# Fitting a nanobody to a bacterial host attachment protein

The site on this bacterial host attachment protein posed a problem of mixed chemistry. Its helices and neighboring strand presented nonpolar side chains among charged ones, so a binder had to cover greasy surface without burying charges that lacked a partner.

Target sequence: MKKEVGLWIDHRKAVIVTIEDEIEVTLEIRSNVEKHARFSSGAQSKDPNQPKGSTAEDMRDRQFGDHLDSFYDGIISMIRKADSIWIFGPGEAKGELEKRLKLAGLGERIVGIETVDKMTDRQIATKIRDRYLR

Starting nanobody: QVQLQESGGGSVQAGGSLTLSCAASGYTYVNLKMGWFRQAPGKENEGVAAISLFGTGTTYADSVKGRFTISRDNAKDTVYLRMNSLKPEDTAIYYCASIFLSLVNLGFEYYWGQGTQVTVSS

Predicted complex (target, then binder):
Amino acid sequence: MKKEVGLWIDHRKAVIVTIEDEIEVTLEIRSNVEKHARFSSGAQSKDPNQPKGSTAEDMRDRQFGDHLDSFYDGIISMIRKADSIWIFGPGEAKGELEKRLKLAGLGERIVGIETVDKMTDRQIATKIRDRYLR
Amino acid sequence: QVQLQESGGGSVQAGGSLTLSCAASGYTYVNLKMGWFRQAPGKENEGVAAISLFGTGTTYADSVKGRFTISRDNAKDTVYLRMNSLKPEDTAIYYCASIFLSLVNLGFEYYWGQGTQVTVSS
Repeated sequence: MKKEVGLWIDHRKAVIVTIEDEIEVTLEIRSNVEKHARFSSGAQSKDPNQPKGSTAEDMRDRQFGDHLDSFYDGIISMIRKADSIWIFGPGEAKGELEKRLKLAGLGERIVGIETVDKMTDRQIATKIRDRYLR
Repeated sequence: QVQLQESGGGSVQAGGSLTLSCAASGYTYVNLKMGWFRQAPGKENEGVAAISLFGTGTTYADSVKGRFTISRDNAKDTVYLRMNSLKPEDTAIYYCASIFLSLVNLGFEYYWGQGTQVTVSS
């Protein structure tokens, strides 16, 4: 029973297609955390211990900085149990994800990395089916 | 639904050591990045240290490099801050903070704890 993953990625989002036992699941993770950080400062902070003079966005930015770090770790957390990982995308994000996968001990599961232009979700799913189900 | 519980604060003489810990608990999340910030009276919040989930690195404020060490135990969803060679300037409330991925909506969420007081006497 193999779990096979392909994903399209750029710096704004990842479209992840998982095929396990011929069941296909598509997920999207977006790198723009600011929408949730802005909403979470009021809705997520039910804690009376919020430090004075700070918003959640301000504190997140000072403390954690690079939104892409959490974006890539979020992707890896979703695909780390895959037997095969195929990565494609138009720019540098695919290589940045590859480096992080290798650091996480998952380098041997990467079966390919390919430069492609932007694609629709349907095109992405078709490309992945053609690889793993053919 | 996610909670952060700090422990390990207290009073110590200059040159001493303390270890802070912070355990995350809750359901349907992945704890991606954990860290510590502090706020001394009359000062703005200062990021102290942060650690990512998959070994992409650690960061430290310049004021604590070489003296503080951050680590995490992913099986327990717990982050630690080992503080050595403490100085009076390290006196502050230390807050644990984390970025979570919600498995319900695939959104990123940011939480911090109640804080724990660290006091360093000359």

Every binding verdict here rests on scoring the interface of a predicted structure, so structures and outcomes alike were computed, not measured. Numbering is sequential along each chain and follows no antibody scheme. All mutations were made in the nanobody, and each mutant was compared with the incumbent, the best design up to then.

## Proline in place of Lys33, tyrosine in place of Phe54, aspartate in place of Thr56

This mutant was predicted to diminish binding sharply, and it yielded no reliable pose. In CDR1, Lys33 had lain against the target's Phe64 and formed a salt bridge with its Asp69, a bridge proline cannot make. In CDR2, Phe54 had covered the target's Ile76, Ser77, Arg80 and Ala104. Losing the bridge was a plausible cause, but no mutation was isolated.

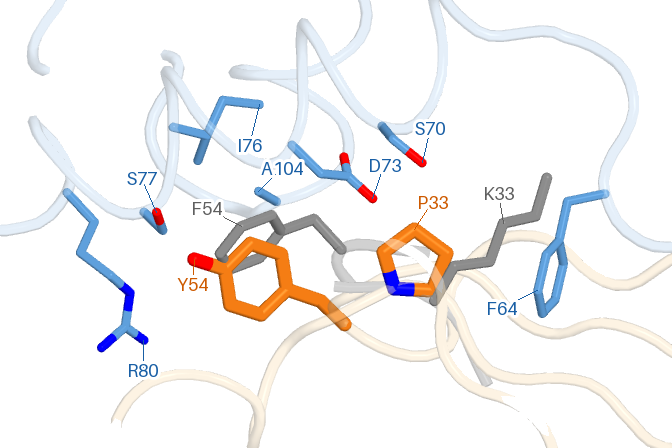
Tyr54 and Pro33 overlaid on the earlier pose near target Phe64, Ile76 and Arg80, with old side chains gray, new ones orange and target residues blue. Here and below, any dashes link polar atoms that lie close in one sampled model; the discussion ignores those that don't recur across predictions.

## Glutamate in place of Thr56, threonine in place of Leu101

The pair was far inferior by the score, with no dependable pose. Leu101, in CDR3, had rested on the target's Gly74 and Met78, a patch that smaller, polar threonine may have covered poorly. Thr56 had only grazed the target's Asp73 and Arg100, so an acid there could have met either repulsion or attraction.

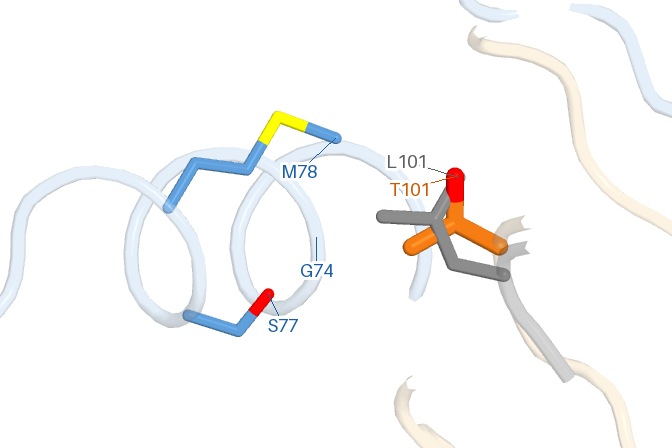
Threonine in place of Leu101, beside target Gly74, Ser77 and Met78.

## Lysine in place of Leu101, serine in place of Tyr111

These CDR3 mutations were predicted to diminish binding greatly, leaving the pose uncertain. Tyr111 had made no lasting target contact, so suspicion fell on the charge introduced at the nonpolar Leu101 site, although serine could have disturbed the loop.

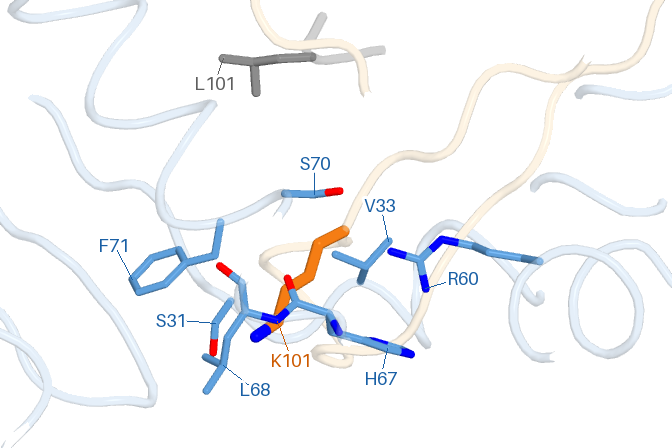
Lysine in place of Leu101, overlaid on the earlier pose with target Val33, Ser70 and Phe71.

## Methionine in place of Leu103, phenylalanine in place of Tyr110

By the score, this CDR3 mutant was about level with the incumbent, which stayed. Met103 settled on the target's Met78, which leucine had only brushed. Phe110 kept tyrosine's contacts with the target's Arg60 and Phe64 but lost Met59. Small gains and losses may have cancelled.

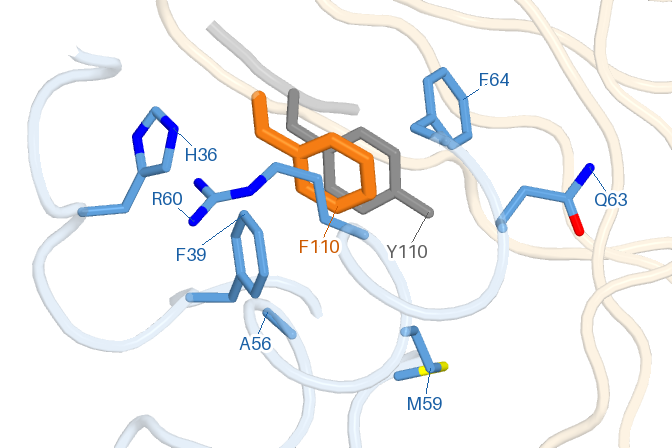
Phenylalanine in place of Tyr110, near target Met59, Arg60 and Phe64.

## Valine in place of Ala97

Predicted binding hardly moved, and the mutation was dropped. At the base of CDR3, valine kept alanine's contact with the target's Phe64 and also reached Met59. Framework contacts were exchanged, however, perhaps offsetting the extra packing.

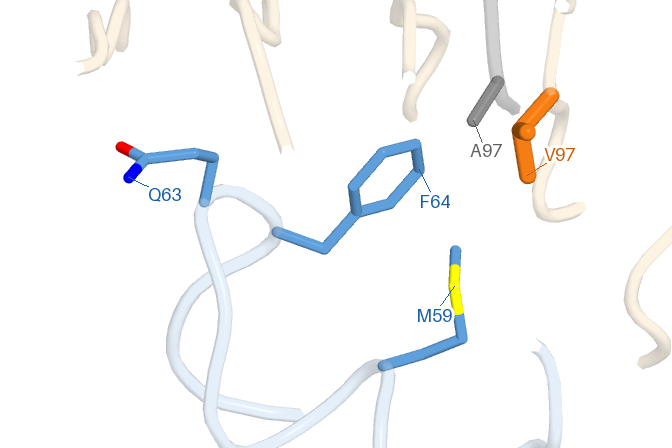
Valine in place of Ala97, beside target Met59 and Phe64.

## Phenylalanine in place of Leu32

This CDR1 mutant was far inferior by the score and had no trustworthy pose. Leu32 had fitted against the target's helix at Asp73 and Gly74. Glycine lets a partner come close to the backbone, and a rigid ring was probably too bulky for that fit.

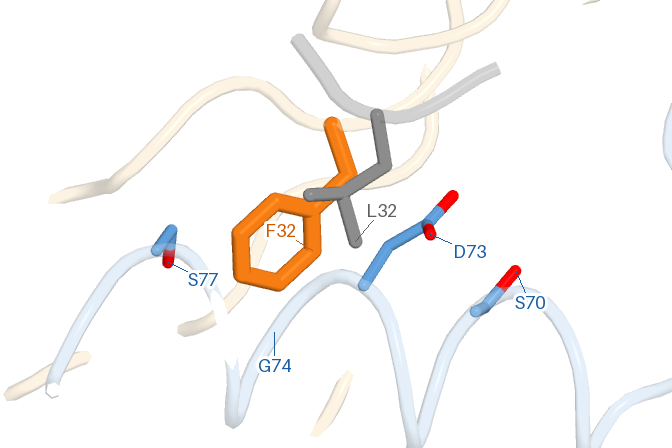
Phenylalanine in place of Leu32, beside target Asp73 and Gly74.

## Glutamine in place of Leu32

Glutamine was also predicted to diminish binding severely, again without a settled pose. It is near leucine in size, so bulk alone seemed an incomplete explanation. The spot over the target's Gly74 apparently called for leucine's nonpolar character, its shape, or both.

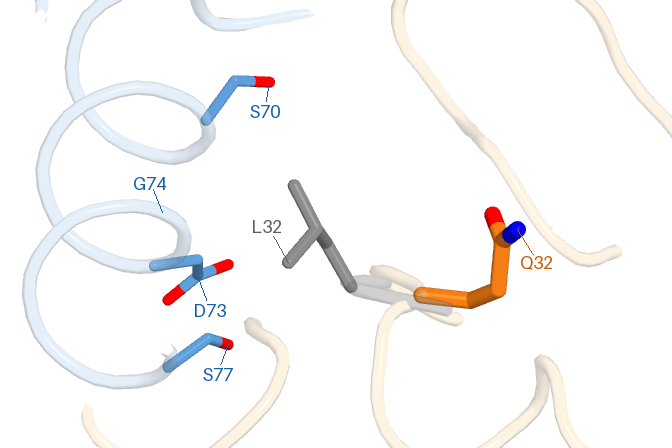
Glutamine in place of Leu32, near target Ser70, Asp73 and Gly74.

## Isoleucine in place of Val30, tyrosine in place of Phe54, glycine in place of Leu106

The combination proved far inferior by the score, and no pose was credible. Val30, in CDR1, had scarcely reached the target's Ser77. Glycine removed the CDR3 side chain that had covered the target's Leu27. Tyr54 had now appeared in two poor mutants, but its own effect remained unknown.

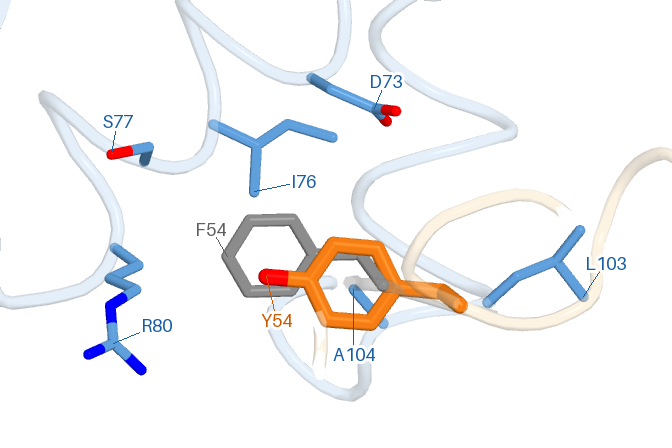
Tyrosine in place of Phe54, among target Ile76, Ser77, Arg80 and Ala104.

## Isoleucine in place of Leu101, phenylalanine in place of Leu106, tyrosine in place of Gly107

Together these left predicted binding essentially unchanged and were not kept. Ile101 held the target's Met78 while trading Gly74 for Ile29. Phe106 retained the target's Leu27 and added Met78, and Tyr107 merely skimmed its Glu34. This patch seemed to tolerate different shapes, provided they stayed hydrophobic.

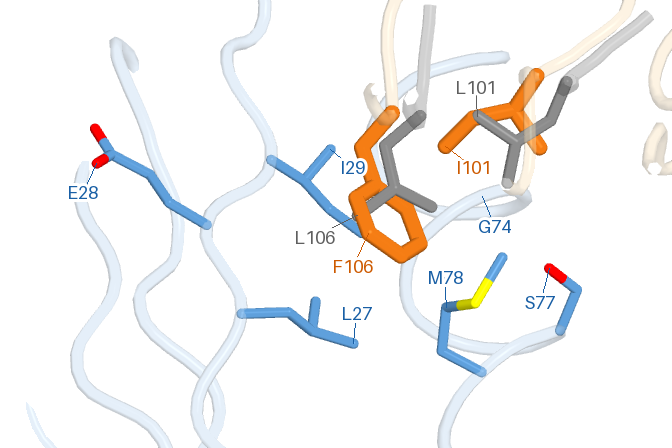
Ile101 and Phe106 in place of leucines, near target Leu27, Ile29 and Met78.

## Isoleucine in place of Ala97

The mutant roughly tied with the incumbent by the score and was set aside. Like alanine, isoleucine touched the target's Phe64, while framework hydrogen bonds to its Lys52, Ser54 and Gln63 disappeared. As with valine, added bulk brought no evident benefit.

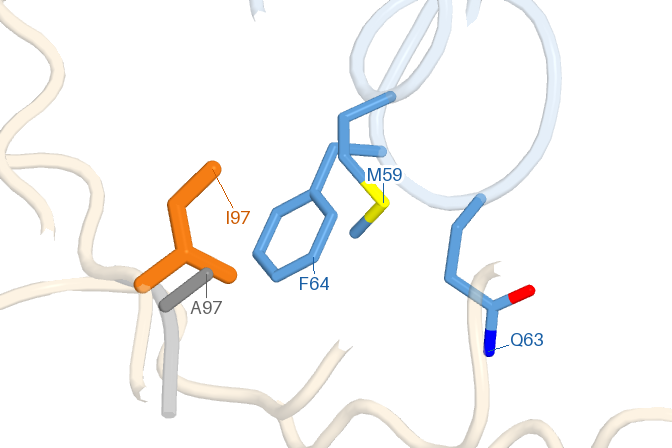
Isoleucine in place of Ala97, beside target Gln63 and Phe64.

## Phenylalanine in place of Leu32, arginine in place of Phe54

A steep fall in binding was predicted, with no convincing pose. Phe32 had already done as much alone. Arginine put a positive charge where Phe54 had met the target's Ile76 and Arg80, an unpromising match whose cost could not be separated.

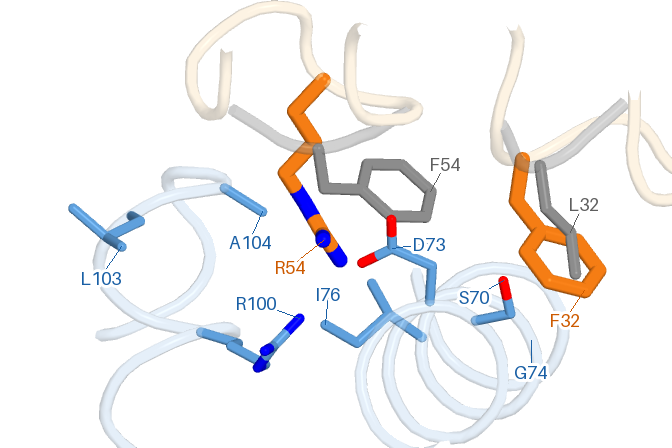
Arg54 and Phe32 overlaid on the earlier pose, near target Asp73, Gly74 and Ile76.

## Threonine in place of Leu32, tryptophan in place of Phe54

This mutant was plainly inferior by the score. In a shifted pose, Trp54 covered the target's Asp73, Ile76, Ser77 and Arg80, hydrogen bonding to Ser77 and the Asp73 backbone. The shorter Thr32 lost steady contact with the target, which may have outweighed anything tryptophan offered.

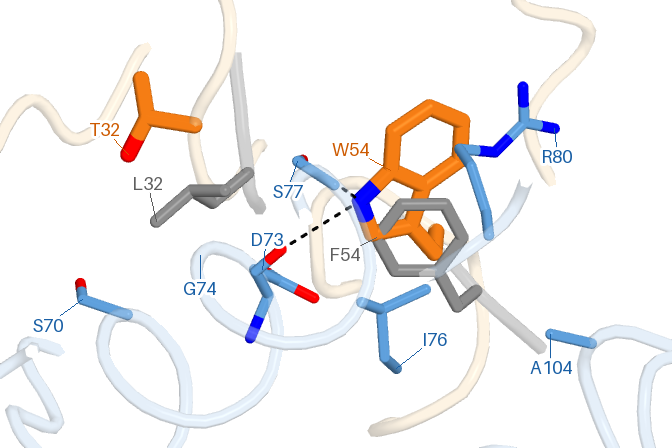
Trp54 and Thr32 in place of phenylalanine and leucine, along target Asp73, Gly74 and Ser77.

## Isoleucine in place of Thr56

This CDR2 mutation was predicted to boost binding, and the mutant became the incumbent. Where threonine had made only glancing contacts, isoleucine lay against the target's Arg100 and Leu103. Arginine's stalk is nonpolar, so both could plausibly accommodate a hydrocarbon side chain. The pose also shifted, and the binder's Lys33 gained a hydrogen bond to the backbone of the target's Asp66, so the benefit may not have been purely local.

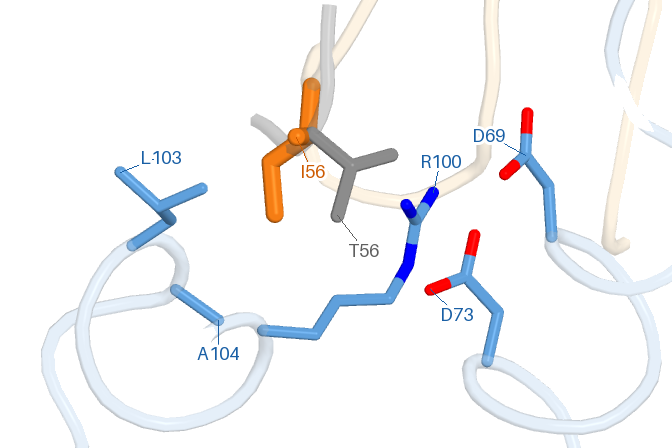
Isoleucine in place of Thr56, beside target Arg100 and Leu103.

## Methionine in place of Phe100, asparagine in place of Tyr110

Added to Ile56, this CDR3 pair was superior by the score and was carried forward. Neither residue at position 100 touched the target consistently. Tyr110 had leaned on the target's Ala56, Met59 and Arg60, whereas asparagine only brushed Phe39, Ser45 and Asp47. The contacts did not explain the gain.

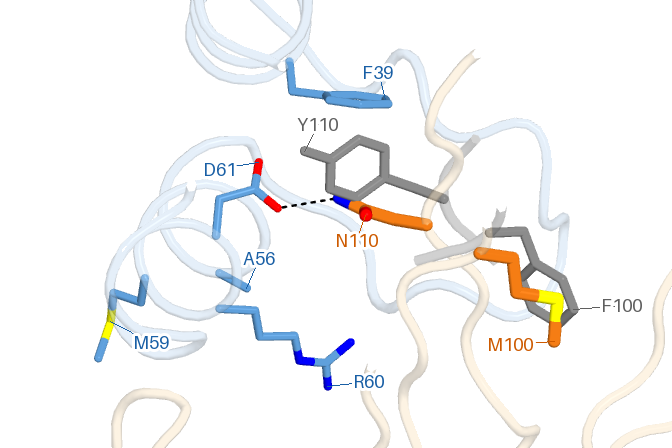
Asn110 and Met100 in place of tyrosine and phenylalanine, with target Phe39, Met59 and Arg60.

## Tyrosine in place of Leu106, leucine in place of Gly107, leucine in place of Phe108

These CDR3 mutations were predicted to boost binding further, giving a new incumbent. Tyr106 kept the target's Leu27 and exchanged Ile29 for Met78, while Leu107 reached its Glu34. Leu108 retained the target's Ser70 and Phe71, traded Ile29 for Val33, and formed a backbone-to-backbone hydrogen bond with Glu34. The binder's Ile99 also gained the target's Ser70. The loop seemed better seated, though no single mutation could claim the credit.

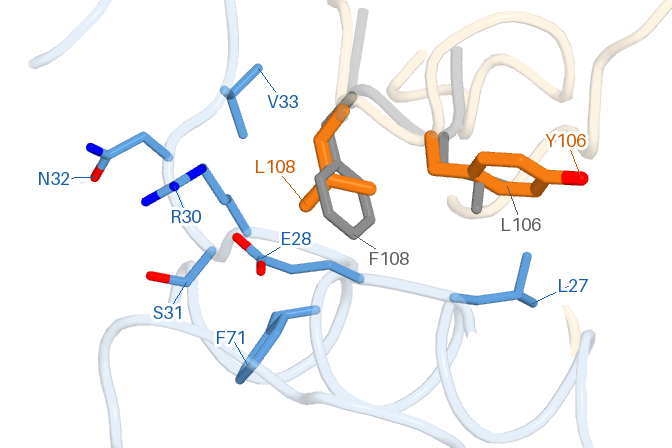
Leu108 and Tyr106 in place of phenylalanine and leucine, near target Leu27, Val33 and Phe71.

## Methionine in place of Leu32

The mutant was far inferior by the score, and the incumbent stood. Methionine touched the same target residues as leucine, Ser70, Asp73 and Gly74, although the binder's Ile99 lost Ser70. Contacts explained little of so large a drop, but leucine's compact, branched shape may have mattered.

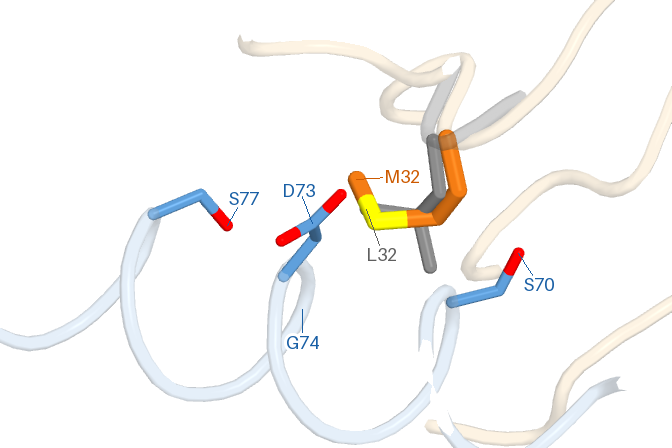
Methionine in place of Leu32, beside target Ser70, Asp73 and Gly74.

## The resulting nanobody

The best design carried Ile56, Met100, Tyr106, Leu107, Leu108 and Asn110. It was far superior to the start by the score, with a confidently predicted interface.

Final sequence: QVQLQESGGGSVQAGGSLTLSCAASGYTYVNLKMGWFRQAPGKENEGVAAISLFGIGTTYADSVKGRFTISRDNAKDTVYLRMNSLKPEDTAIYYCASIMLSLVNYLLENYWGQGTQVTVSS

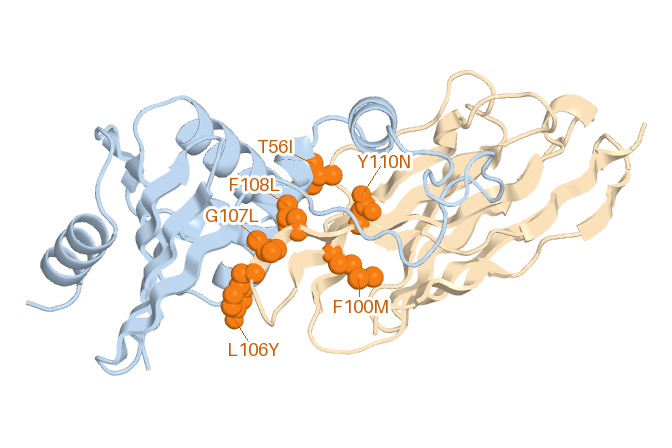
The whole final complex, with the target pale blue, the binder pale orange and the changed side chains as orange spheres.

## What this target wants

The predictions favored leucine at binder position 32, over the target's Gly74, and isoleucine at 56, against its Arg100, Leu103 and Ala104. They also favored hydrophobic or aromatic side chains at 101, 106 and 108, covering the target's Leu27, Ile29, Val33, Phe71 and Met78.

The target's Phe64 was enclosed by the binder's Lys33, Phe37, Ala50, Ala97 and Ile99, and enlarging Ala97 gained nothing. Lys33, bridging to the target's Asp69, and Phe54, over its Ile76, looked worth keeping, though neither was mutated alone. Position 110 did not need a ring.

The clearest thing to avoid was replacing Leu32, even with another nonpolar residue. Acids at 56, polar or charged residues at 101 and glycine at 106 also looked unfavorable, but only on the evidence of combined mutations.